# Nanobody variants against carbon monoxide dehydrogenase subunit G

The target is carbon monoxide dehydrogenase subunit G from Pseudomonadota.

Target sequence: MDITGEIRLPATRQEVWDLLNDPAILQQCIPGCTAIEKRNPTEFFANITAKVGPVTSSFSTQLTIDDLHPPESYTLTGKGQGKSTGMAKGSVKILLLAEGAETCLQYTSTMKISGKLAQVGSRLMTATAKKWIEKFFIALEQTIKER

Starting nanobody, numbered sequentially along the chain: QVQLQESGGGLVQPGSSLRLSCAASGFTFSKYSMHWVRQAPGKGPEWVSIIFSRRGNTNYATSVKGRFSISRDNPSKTLYLQMNSLRPEDSAVYYCARPDQPKGPVMVDLGSFAYRGQGTQVTVSS

Computed backbone of the complex, before any changes:
Amino acid sequence: MDITGEIRLPATRQEVWDLLNDPAILQQCIPGCTAIEKRNPTEFFANITAKVGPVTSSFSTQLTIDDLHPPESYTLTGKGQGKSTGMAKGSVKILLLAEGAETCLQYTSTMKISGKLAQVGSRLMTATAKKWIEKFFIALEQTIKER
Amino acid sequence: QVQLQESGGGLVQPGSSLRLSCAASGFTFSKYSMHWVRQAPGKGPEWVSIIFSRRGNTNYATSVKGRFSISRDNPSKTLYLQMNSLRPEDSAVYYCARPDQPKGPVMVDLGSFAYRGQGTQVTVSS
Repeated sequence: MDITGEIRLPATRQEVWDLLNDPAILQQCIPGCTAIEKRNPTEFFANITAKVGPVTSSFSTQLTIDDLHPPESYTLTGKGQGKSTGMAKGSVKILLLAEGAETCLQYTSTMKISGKLAQVGSRLMTATAKKWIEKFFIALEQTIKER
Repeated sequence: QVQLQESGGGLVQPGSSLRLSCAASGFTFSKYSMHWVRQAPGKGPEWVSIIFSRRGNTNYATSVKGRFSISRDNPSKTLYLQMNSLRPEDSAVYYCARPDQPKGPVMVDLGSFAYRGQGTQVTVSS
């Protein structure tokens, strides 16, 4: 499952970079995130609850940062384990392009789903992931506007 | 009304090159990311490549990375796909595609872009 996109944000590249690397901001923006902890400079742990069709699952997720090039780009790689619903693993590459007082954020992501969650079908899973990503960026944009 | 017309397909031998074109009309071409998607007989659509609206940044499916090159010419409203080192598994109908909105996520693994052309056939066989 591959998802890509771009969005313009009303903040400087450095401001967007700082928000994307702040655990408190990430917890507020990530839908269903009930806890997030930065364990070291390249590793986060998060608990995320998600509903995919009729299935609700809580994931224990380990996130790793690779290819870090502040304040421009990084790759976030994750593995989430649901209690009885399966596993999700994937990555997202983030690129921030400075455009004066604004930022264009371009992202590409891959995700693989296994176990009981894989049985809901790829179309429902991808639609859910798209909505999840949309909610994340709406929340991020709202956080920027409230500052 | 949005229109997309692909051309440049054909029958070629393995290792050959082809350049696909897509003429776009009916929308502000420069504001949209543009994509190539392909569909082989009996298979679902497979996303191939994106070129973003900003700074012409690109990305590719792992199956074509290093062999294919997407580009755009905004004044002529034309999208291109340069396909090098073609393999039999690249045989498919190729579609250029535009997302529904100029911003936000695009679900590439469904191949359900809001707009696509009629496609152009690429056949790679020895």

All structures and binding outcomes here are computed estimates, and none has been measured.

## 1. Arg54Lys and Pro105Ile

The Arg54Lys, Pro105Ile mutant is predicted to bind far less tightly than the starting nanobody, our template until a mutant outranks it. In the template, Arg54 of CDR2 touches target Cys104, and Pro105 of CDR3 rests against the target helix at Lys130, Ile133 and Glu134. The mutant cannot be placed reliably on the target, and neither edit can be blamed alone.

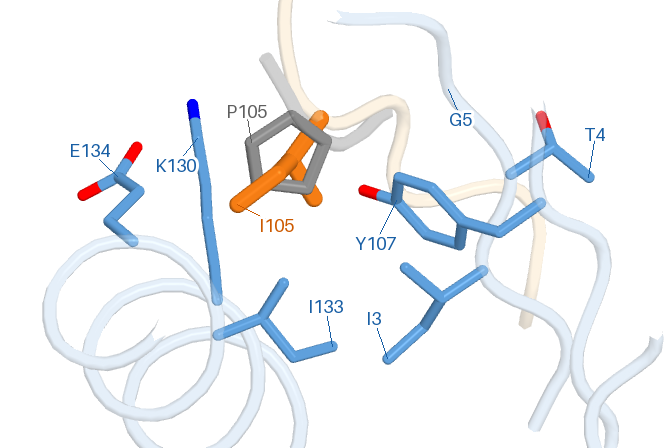
Pro105Ile near target Lys130, Ile133 and Glu134, with the old side chain gray, the new one orange and target residues blue. In every panel, a dashed line is a polar contact in that particular model; the text counts only contacts that most of the models share.

## 2. Ser33Asn

Once Ser33Asn is made in CDR1, binding is expected to fall sharply. Ser33 only grazes target Glu6, and the mutant has no dependable modelled position. The site may lack room for the larger amide.

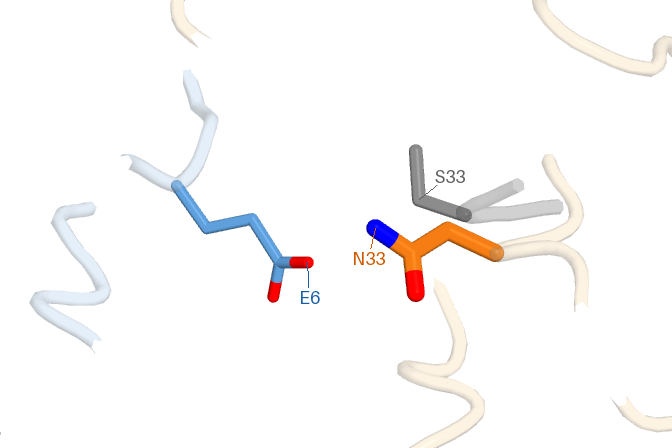
Ser33Asn beside target Glu6.

## 3. Lys103Gln

With Lys103Gln, the binder is predicted to grip the target better. Lys103 in CDR3 holds a positive charge near target Arg8. Neutral glutamine lies against target Ile7 and Arg8 and hydrogen-bonds to the Arg8 backbone, probably trading repulsion for attraction. This mutant becomes the template.

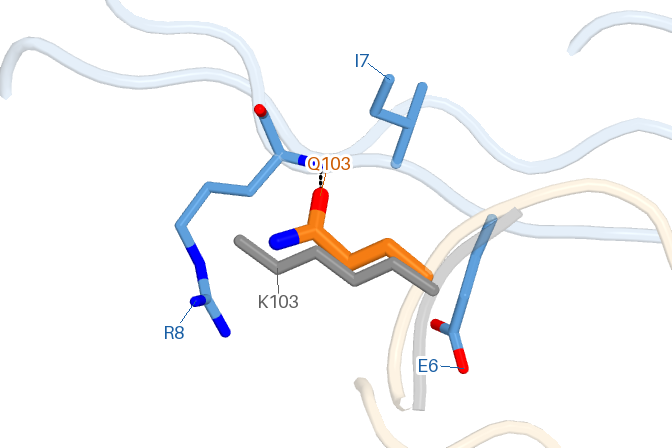
Lys103Gln with target Glu6, Ile7 and Arg8.

## 4. Pro105Gln

The expectation is that Pro105Gln greatly weakens binding. Pro105 nestles between target Tyr107 and the helix, whereas the mutant yields no trustworthy complex. Proline's compact ring may both fit this spot and hold CDR3 in shape.

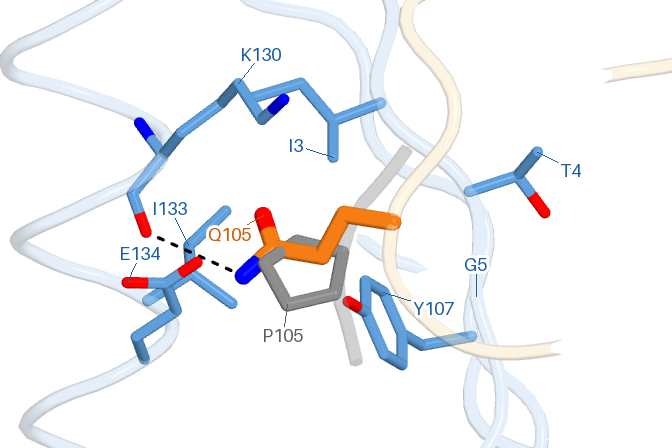
Pro105Gln among target Tyr107, Lys130, Ile133 and Glu134.

## 5. Pro105His

Against the target, the Pro105His form is predicted to perform far worse than the template. Histidine hydrogen-bonds to target Tyr107 and touches Glu134 and Phe137, but leaves Lys130 and Ile133. Binder Phe52, Ser53 and Met107 also lose contacts, suggesting that the larger ring disturbs both CDR2 and CDR3.

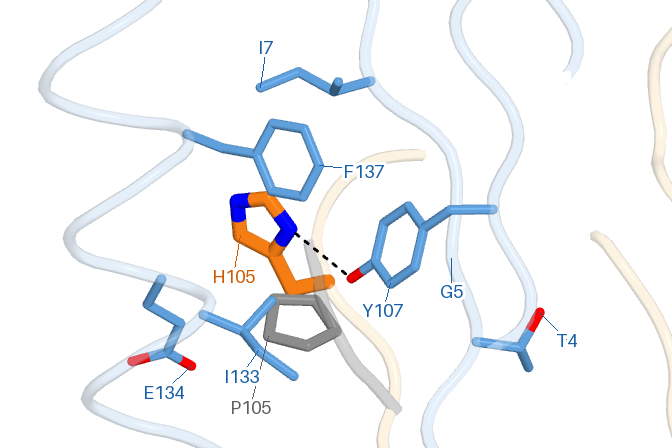
Pro105His with target Tyr107, Ile133, Glu134 and Phe137.

## 6. Phe52His and Arg55Phe

Together, Phe52His and Arg55Phe produce much looser predicted binding. In the template's CDR2, Phe52 covers target Gly5, Glu6 and Gln106, while Arg55 lies along target Leu97 and hydrogen-bonds to the Ala98 backbone. Histidine is less hydrophobic than phenylalanine, and a phenyl ring cannot donate a hydrogen bond. Without a reliable structure, either edit could be responsible.

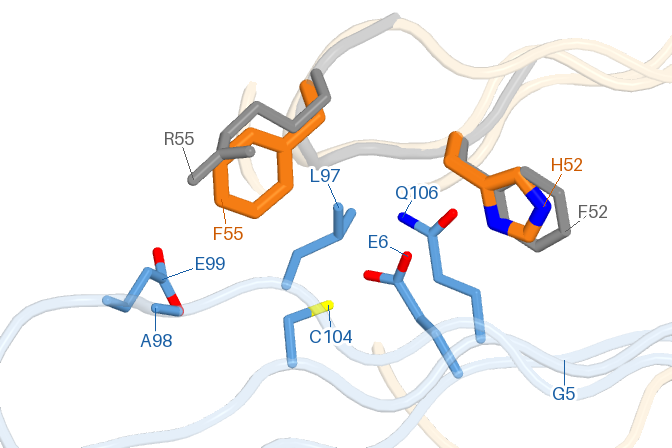
Phe52His and Arg55Phe near target Gly5, Glu6, Leu97, Ala98 and Gln106.

## 7. His35Tyr

The His35Tyr mutant is modelled to bind less tightly than the template. His35 in CDR1 just brushes target Thr4; tyrosine presses against it and adds a hydrogen bond. Binder Ser33 gains a hydrogen bond to target Glu6, while binder Gln103 loses its packing against target Arg8. These contacts do not readily explain the decline.

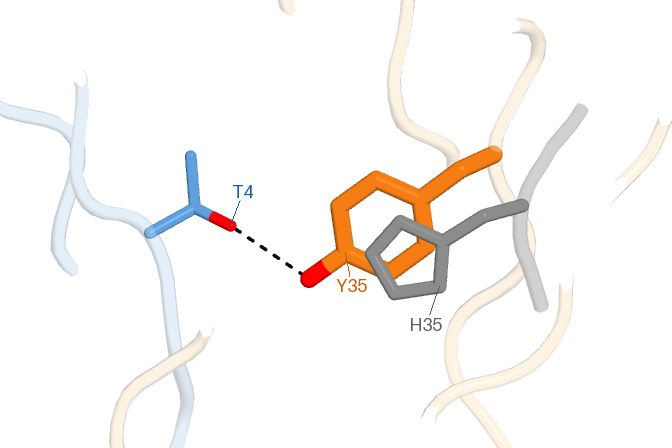
His35Tyr beside target Thr4.

## 8. Lys31Glu and Ser112Asp

Once Lys31Glu and Ser112Asp are introduced, binding is expected to increase. Position 31 in CDR1 makes no lasting target contact before or after, and position 112 in CDR3 goes from none to a glancing touch on target Lys130. Longer-range electrostatics may help, but neither edit is tested alone. Both are carried into the template.

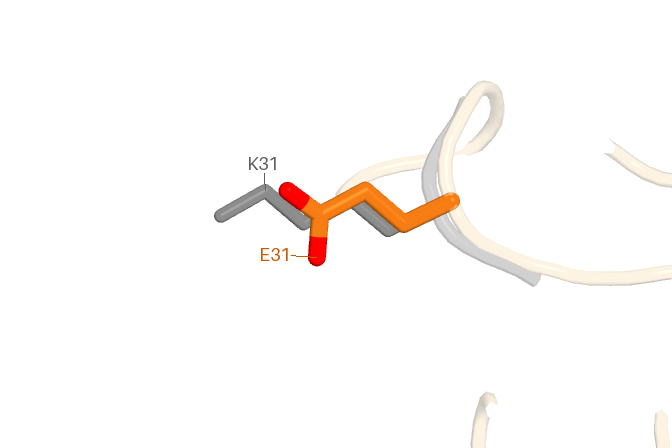
Lys31Glu, with no target residue near enough to draw.

## 9. Asn57Tyr and Val106Gln

With Asn57Tyr and Val106Gln, the binder's predicted grip is worse. In CDR2, tyrosine exchanges the hydrogen bond from Asn57 to target Gln106 for contact with target Leu95 and Leu97. Binder residue 106 in CDR3 keeps its backbone pairing with target Thr4. The cost could lie in the missing bond or in losing valine's preference for an extended strand.

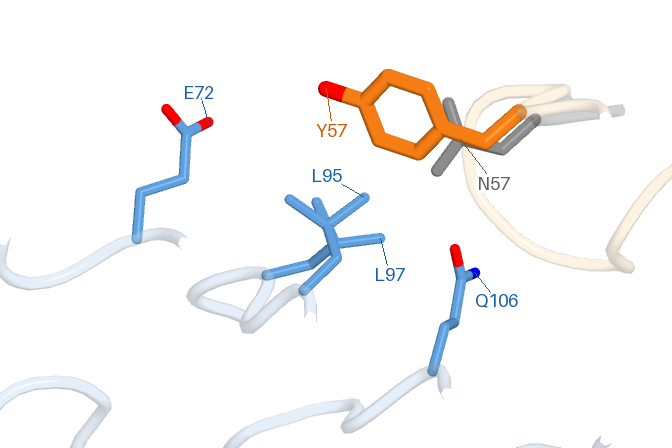
Asn57Tyr with target Leu95, Leu97 and Gln106.

## 10. Phe52Tyr

The prediction is that Phe52Tyr leaves binding about unchanged. The ring still meets target Glu6 and Gln106, and hydrogen bonds to target Thr108 and the Tyr107 backbone replace packing against Gly5 and Thr108. These bonds may only repay the lost packing and the cost of burying a hydroxyl. The template keeps Phe52.

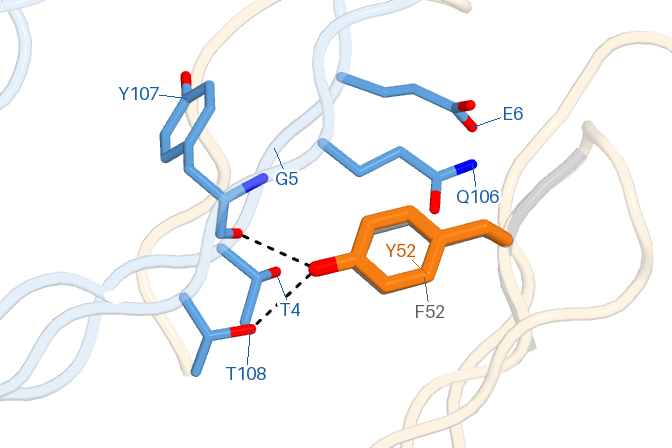
Phe52Tyr among target Gly5, Glu6, Gln106, Tyr107 and Thr108.

## 11. Arg54Trp

The Arg54Trp form is computed to perform worse against the target than the template. Although close to the positive target Arg8, Arg54 makes a salt bridge with target Glu99. Tryptophan adds contact with target Leu97 and a backbone hydrogen bond to Glu6, but gives up the bridge, and binder Phe52 leaves target Thr108. The charge pair may matter more than the added surface.

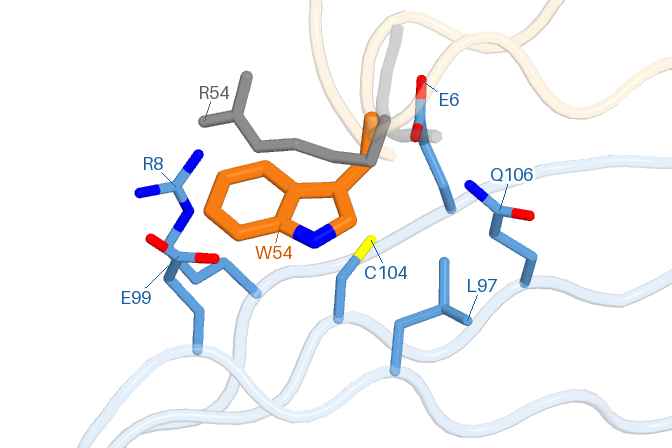
Arg54Trp with target Arg8, Leu97, Glu99 and Cys104.

## 12. Gly104Glu

Compared with the template, Gly104Glu produces tighter predicted binding. Gly104 in CDR3 pairs with the backbone of target Glu6; glutamate instead reaches target Lys130 and forms a salt bridge. That attraction seems to outweigh the lost backbone bond and some lost packing by binder Phe52 and Gln103. This mutant becomes the template.

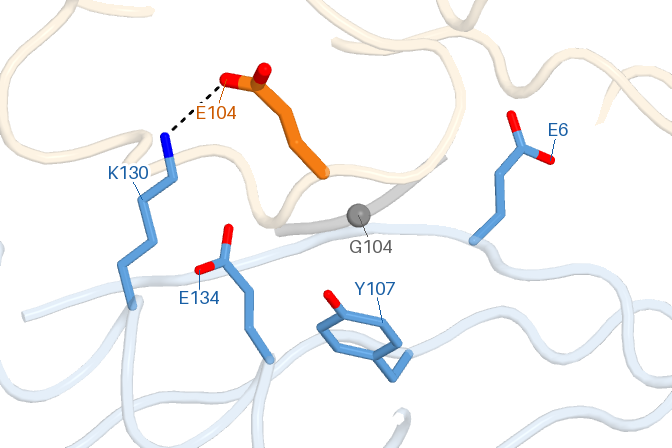
Gly104Glu with target Glu6, Tyr107, Lys130 and Glu134.

## 13. Pro105Leu

The Pro105Leu mutant is predicted to bind far less tightly than the template. Leucine keeps target Ile133 and reaches Ile3, Gly5, Tyr107 and Phe137, but leaves Lys130 and Glu134. Binder Gln103 and Glu104 gain contacts, while binder Asp109 comes near the like charge of target Asp2. Since greasy and polar replacements both fare poorly, proline's shape and rigidity are probably what count.

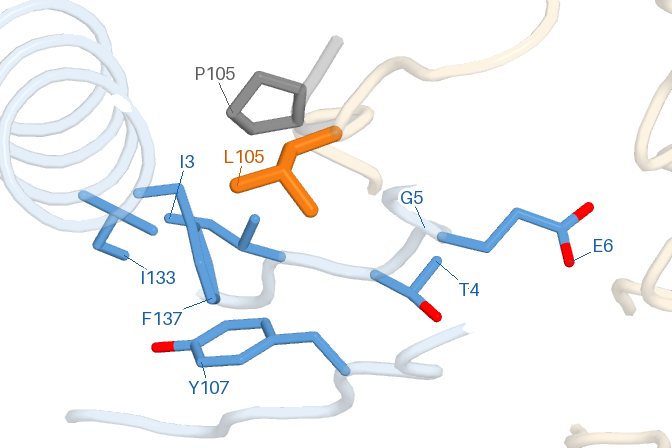
Pro105Leu among target Ile3, Gly5, Tyr107, Ile133 and Phe137.

## 14. Gln103Tyr and Glu104Gly

Once Gln103Tyr and Glu104Gly are combined, binding is expected to drop steeply. Tyrosine lies along target Glu6, Ile7 and Arg8 without glutamine's hydrogen bond. Glycine recovers the backbone bond to target Glu6 but forfeits the Lys130 salt bridge, and binder Asp109 loses its hydrogen bond to target Asp2. Mutant 12 suggests that the return to glycine explains part of the drop.

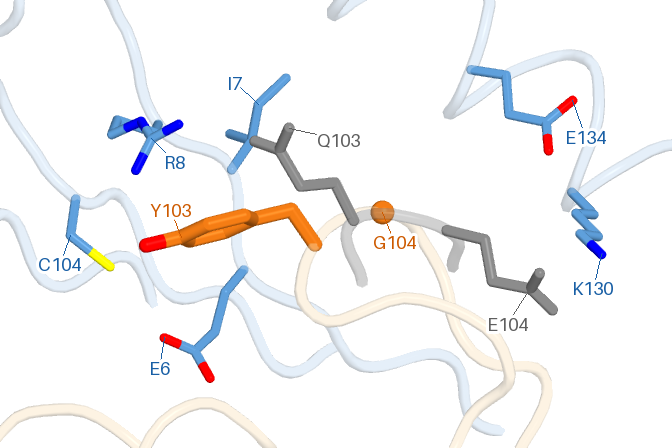
Gln103Tyr and Glu104Gly with target Glu6, Ile7, Arg8 and Lys130.

## 15. Ser33Gly

With Ser33Gly, the modelled grip is about the same, so the template keeps serine. A backbone hydrogen bond to target Glu6 replaces serine's faint contact. Taken with Ser33Asn, this suggests that small size matters more here than the hydroxyl.

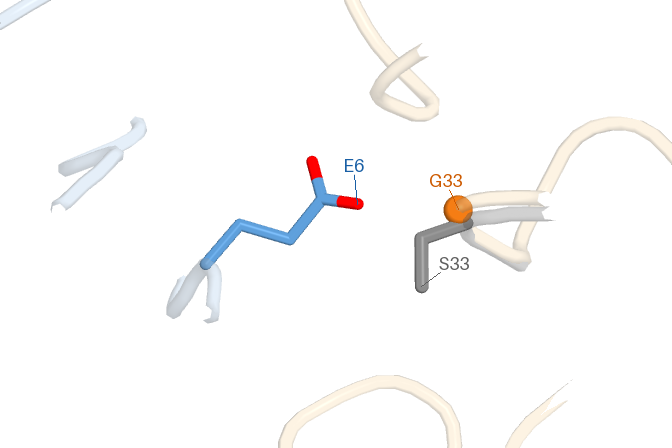
Ser33Gly beside target Glu6.

## 16. Arg55Tyr and Val108Ala

The forecast is that Arg55Tyr with Val108Ala weakens binding severely. Tyrosine stays on target Leu97 but hydrogen-bonds to Glu99 instead of the Ala98 backbone. In CDR3, Val108 pairs with the backbone of target Asp2, whereas alanine touches target Ile3 and Lys130 instead. Binder Arg54 and Pro105 lose contacts as Asn59 gains some, so both loops may shift, and the edits' effects cannot be separated.

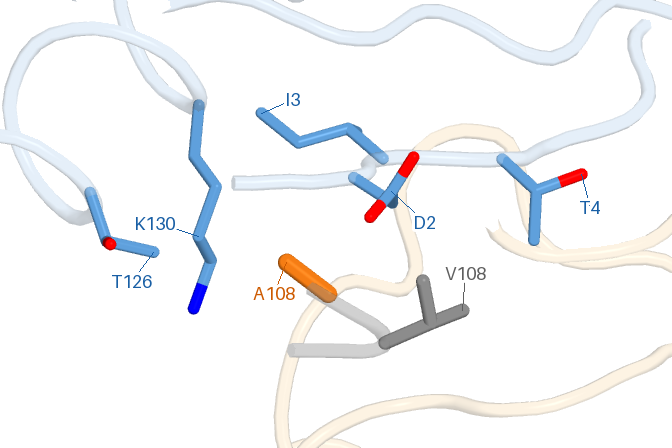
Val108Ala near target Asp2, Ile3, Thr4 and Lys130.

## 17. Val108Glu

Against the target, the Val108Glu form is predicted to do worse than the template. Glutamate preserves valine's backbone bond and packing but brings a negative charge beside target Asp2, so repulsion is a likely cause. Binder Gln103 also loses its hydrogen bond to target Arg8, and binder Asp109 its packing against target Asp2.

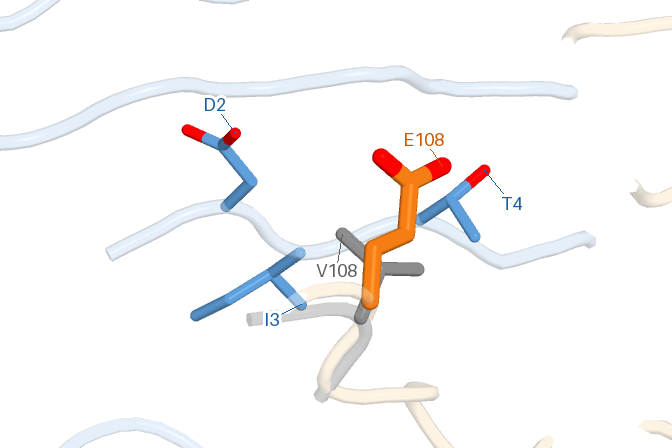
Val108Glu with target Asp2, Ile3 and Thr4.

## 18. Ser53His and Val106Arg

Relative to the template, Ser53His with Val106Arg produces far looser computed binding. Ser53 in CDR2 hydrogen-bonds to target Glu6 through backbone and side chain, and binder Val106 pairs with target Thr4. Either bulky replacement might crowd the interface, but the mutant's placement is too uncertain to tell.

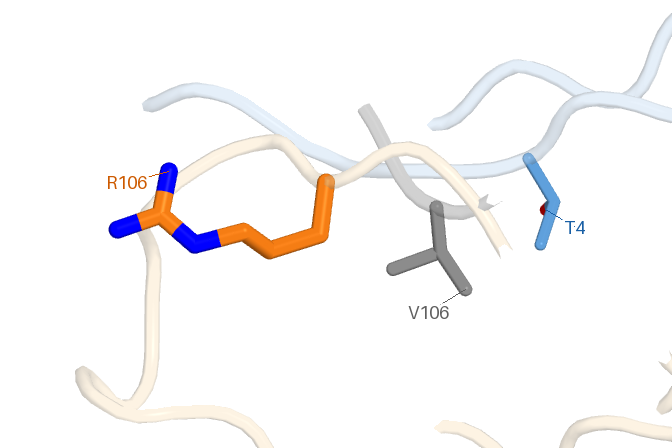
Val106Arg beside target Thr4.

## What this target wants from a binder

The best design is mutant 12, which carries Lys31Glu, Lys103Gln, Gly104Glu and Ser112Asp and is predicted to bind far better than the starting nanobody.

Its sequence: QVQLQESGGGLVQPGSSLRLSCAASGFTFSEYSMHWVRQAPGKGPEWVSIIFSRRGNTNYATSVKGRFSISRDNPSKTLYLQMNSLRPEDSAVYYCARPDQPQEPVMVDLGDFAYRGQGTQVTVSS

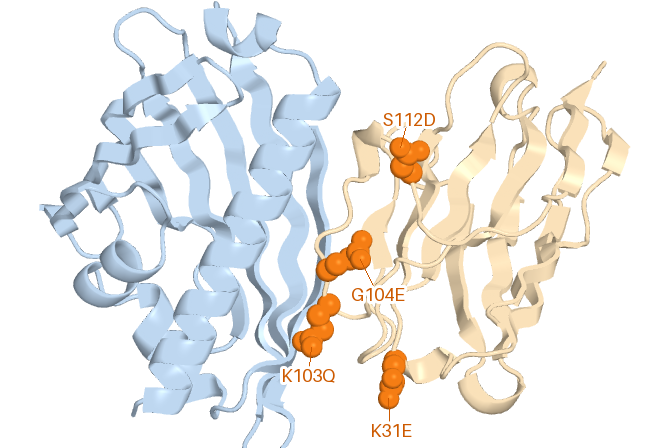
The final complex, with the target pale blue, the binder pale orange and side chains that differ from the start as orange spheres.

The predictions favor a CDR3 that runs along the target's first strand, with binder Val106 and Val108 pairing backbone to backbone with target Thr4 and Asp2, supported by packing from binder Met107 and Asp109. Just before this stretch, they favor neutral, hydrogen-bonding glutamine at 103 beside target Arg8, an acid at 104 facing target Lys130, and proline at 105 against the helix.

In CDR2, they favor phenylalanine or tyrosine at 52 and arginine at 54 near target Glu99. The hydrogen-bonding Ser53, Arg55 and Asn57 also look worth keeping, although each is changed only alongside another edit. In CDR1, position 33 does best small, and histidine outranks tyrosine at 35.

The predictions argue against replacing Pro105, and against placing a positive charge at 103 or a negative one at 108. Extra contacts alone are a poor guide: Tyr35, Trp54 and Leu105 all touch more of the target, yet each lowers predicted binding.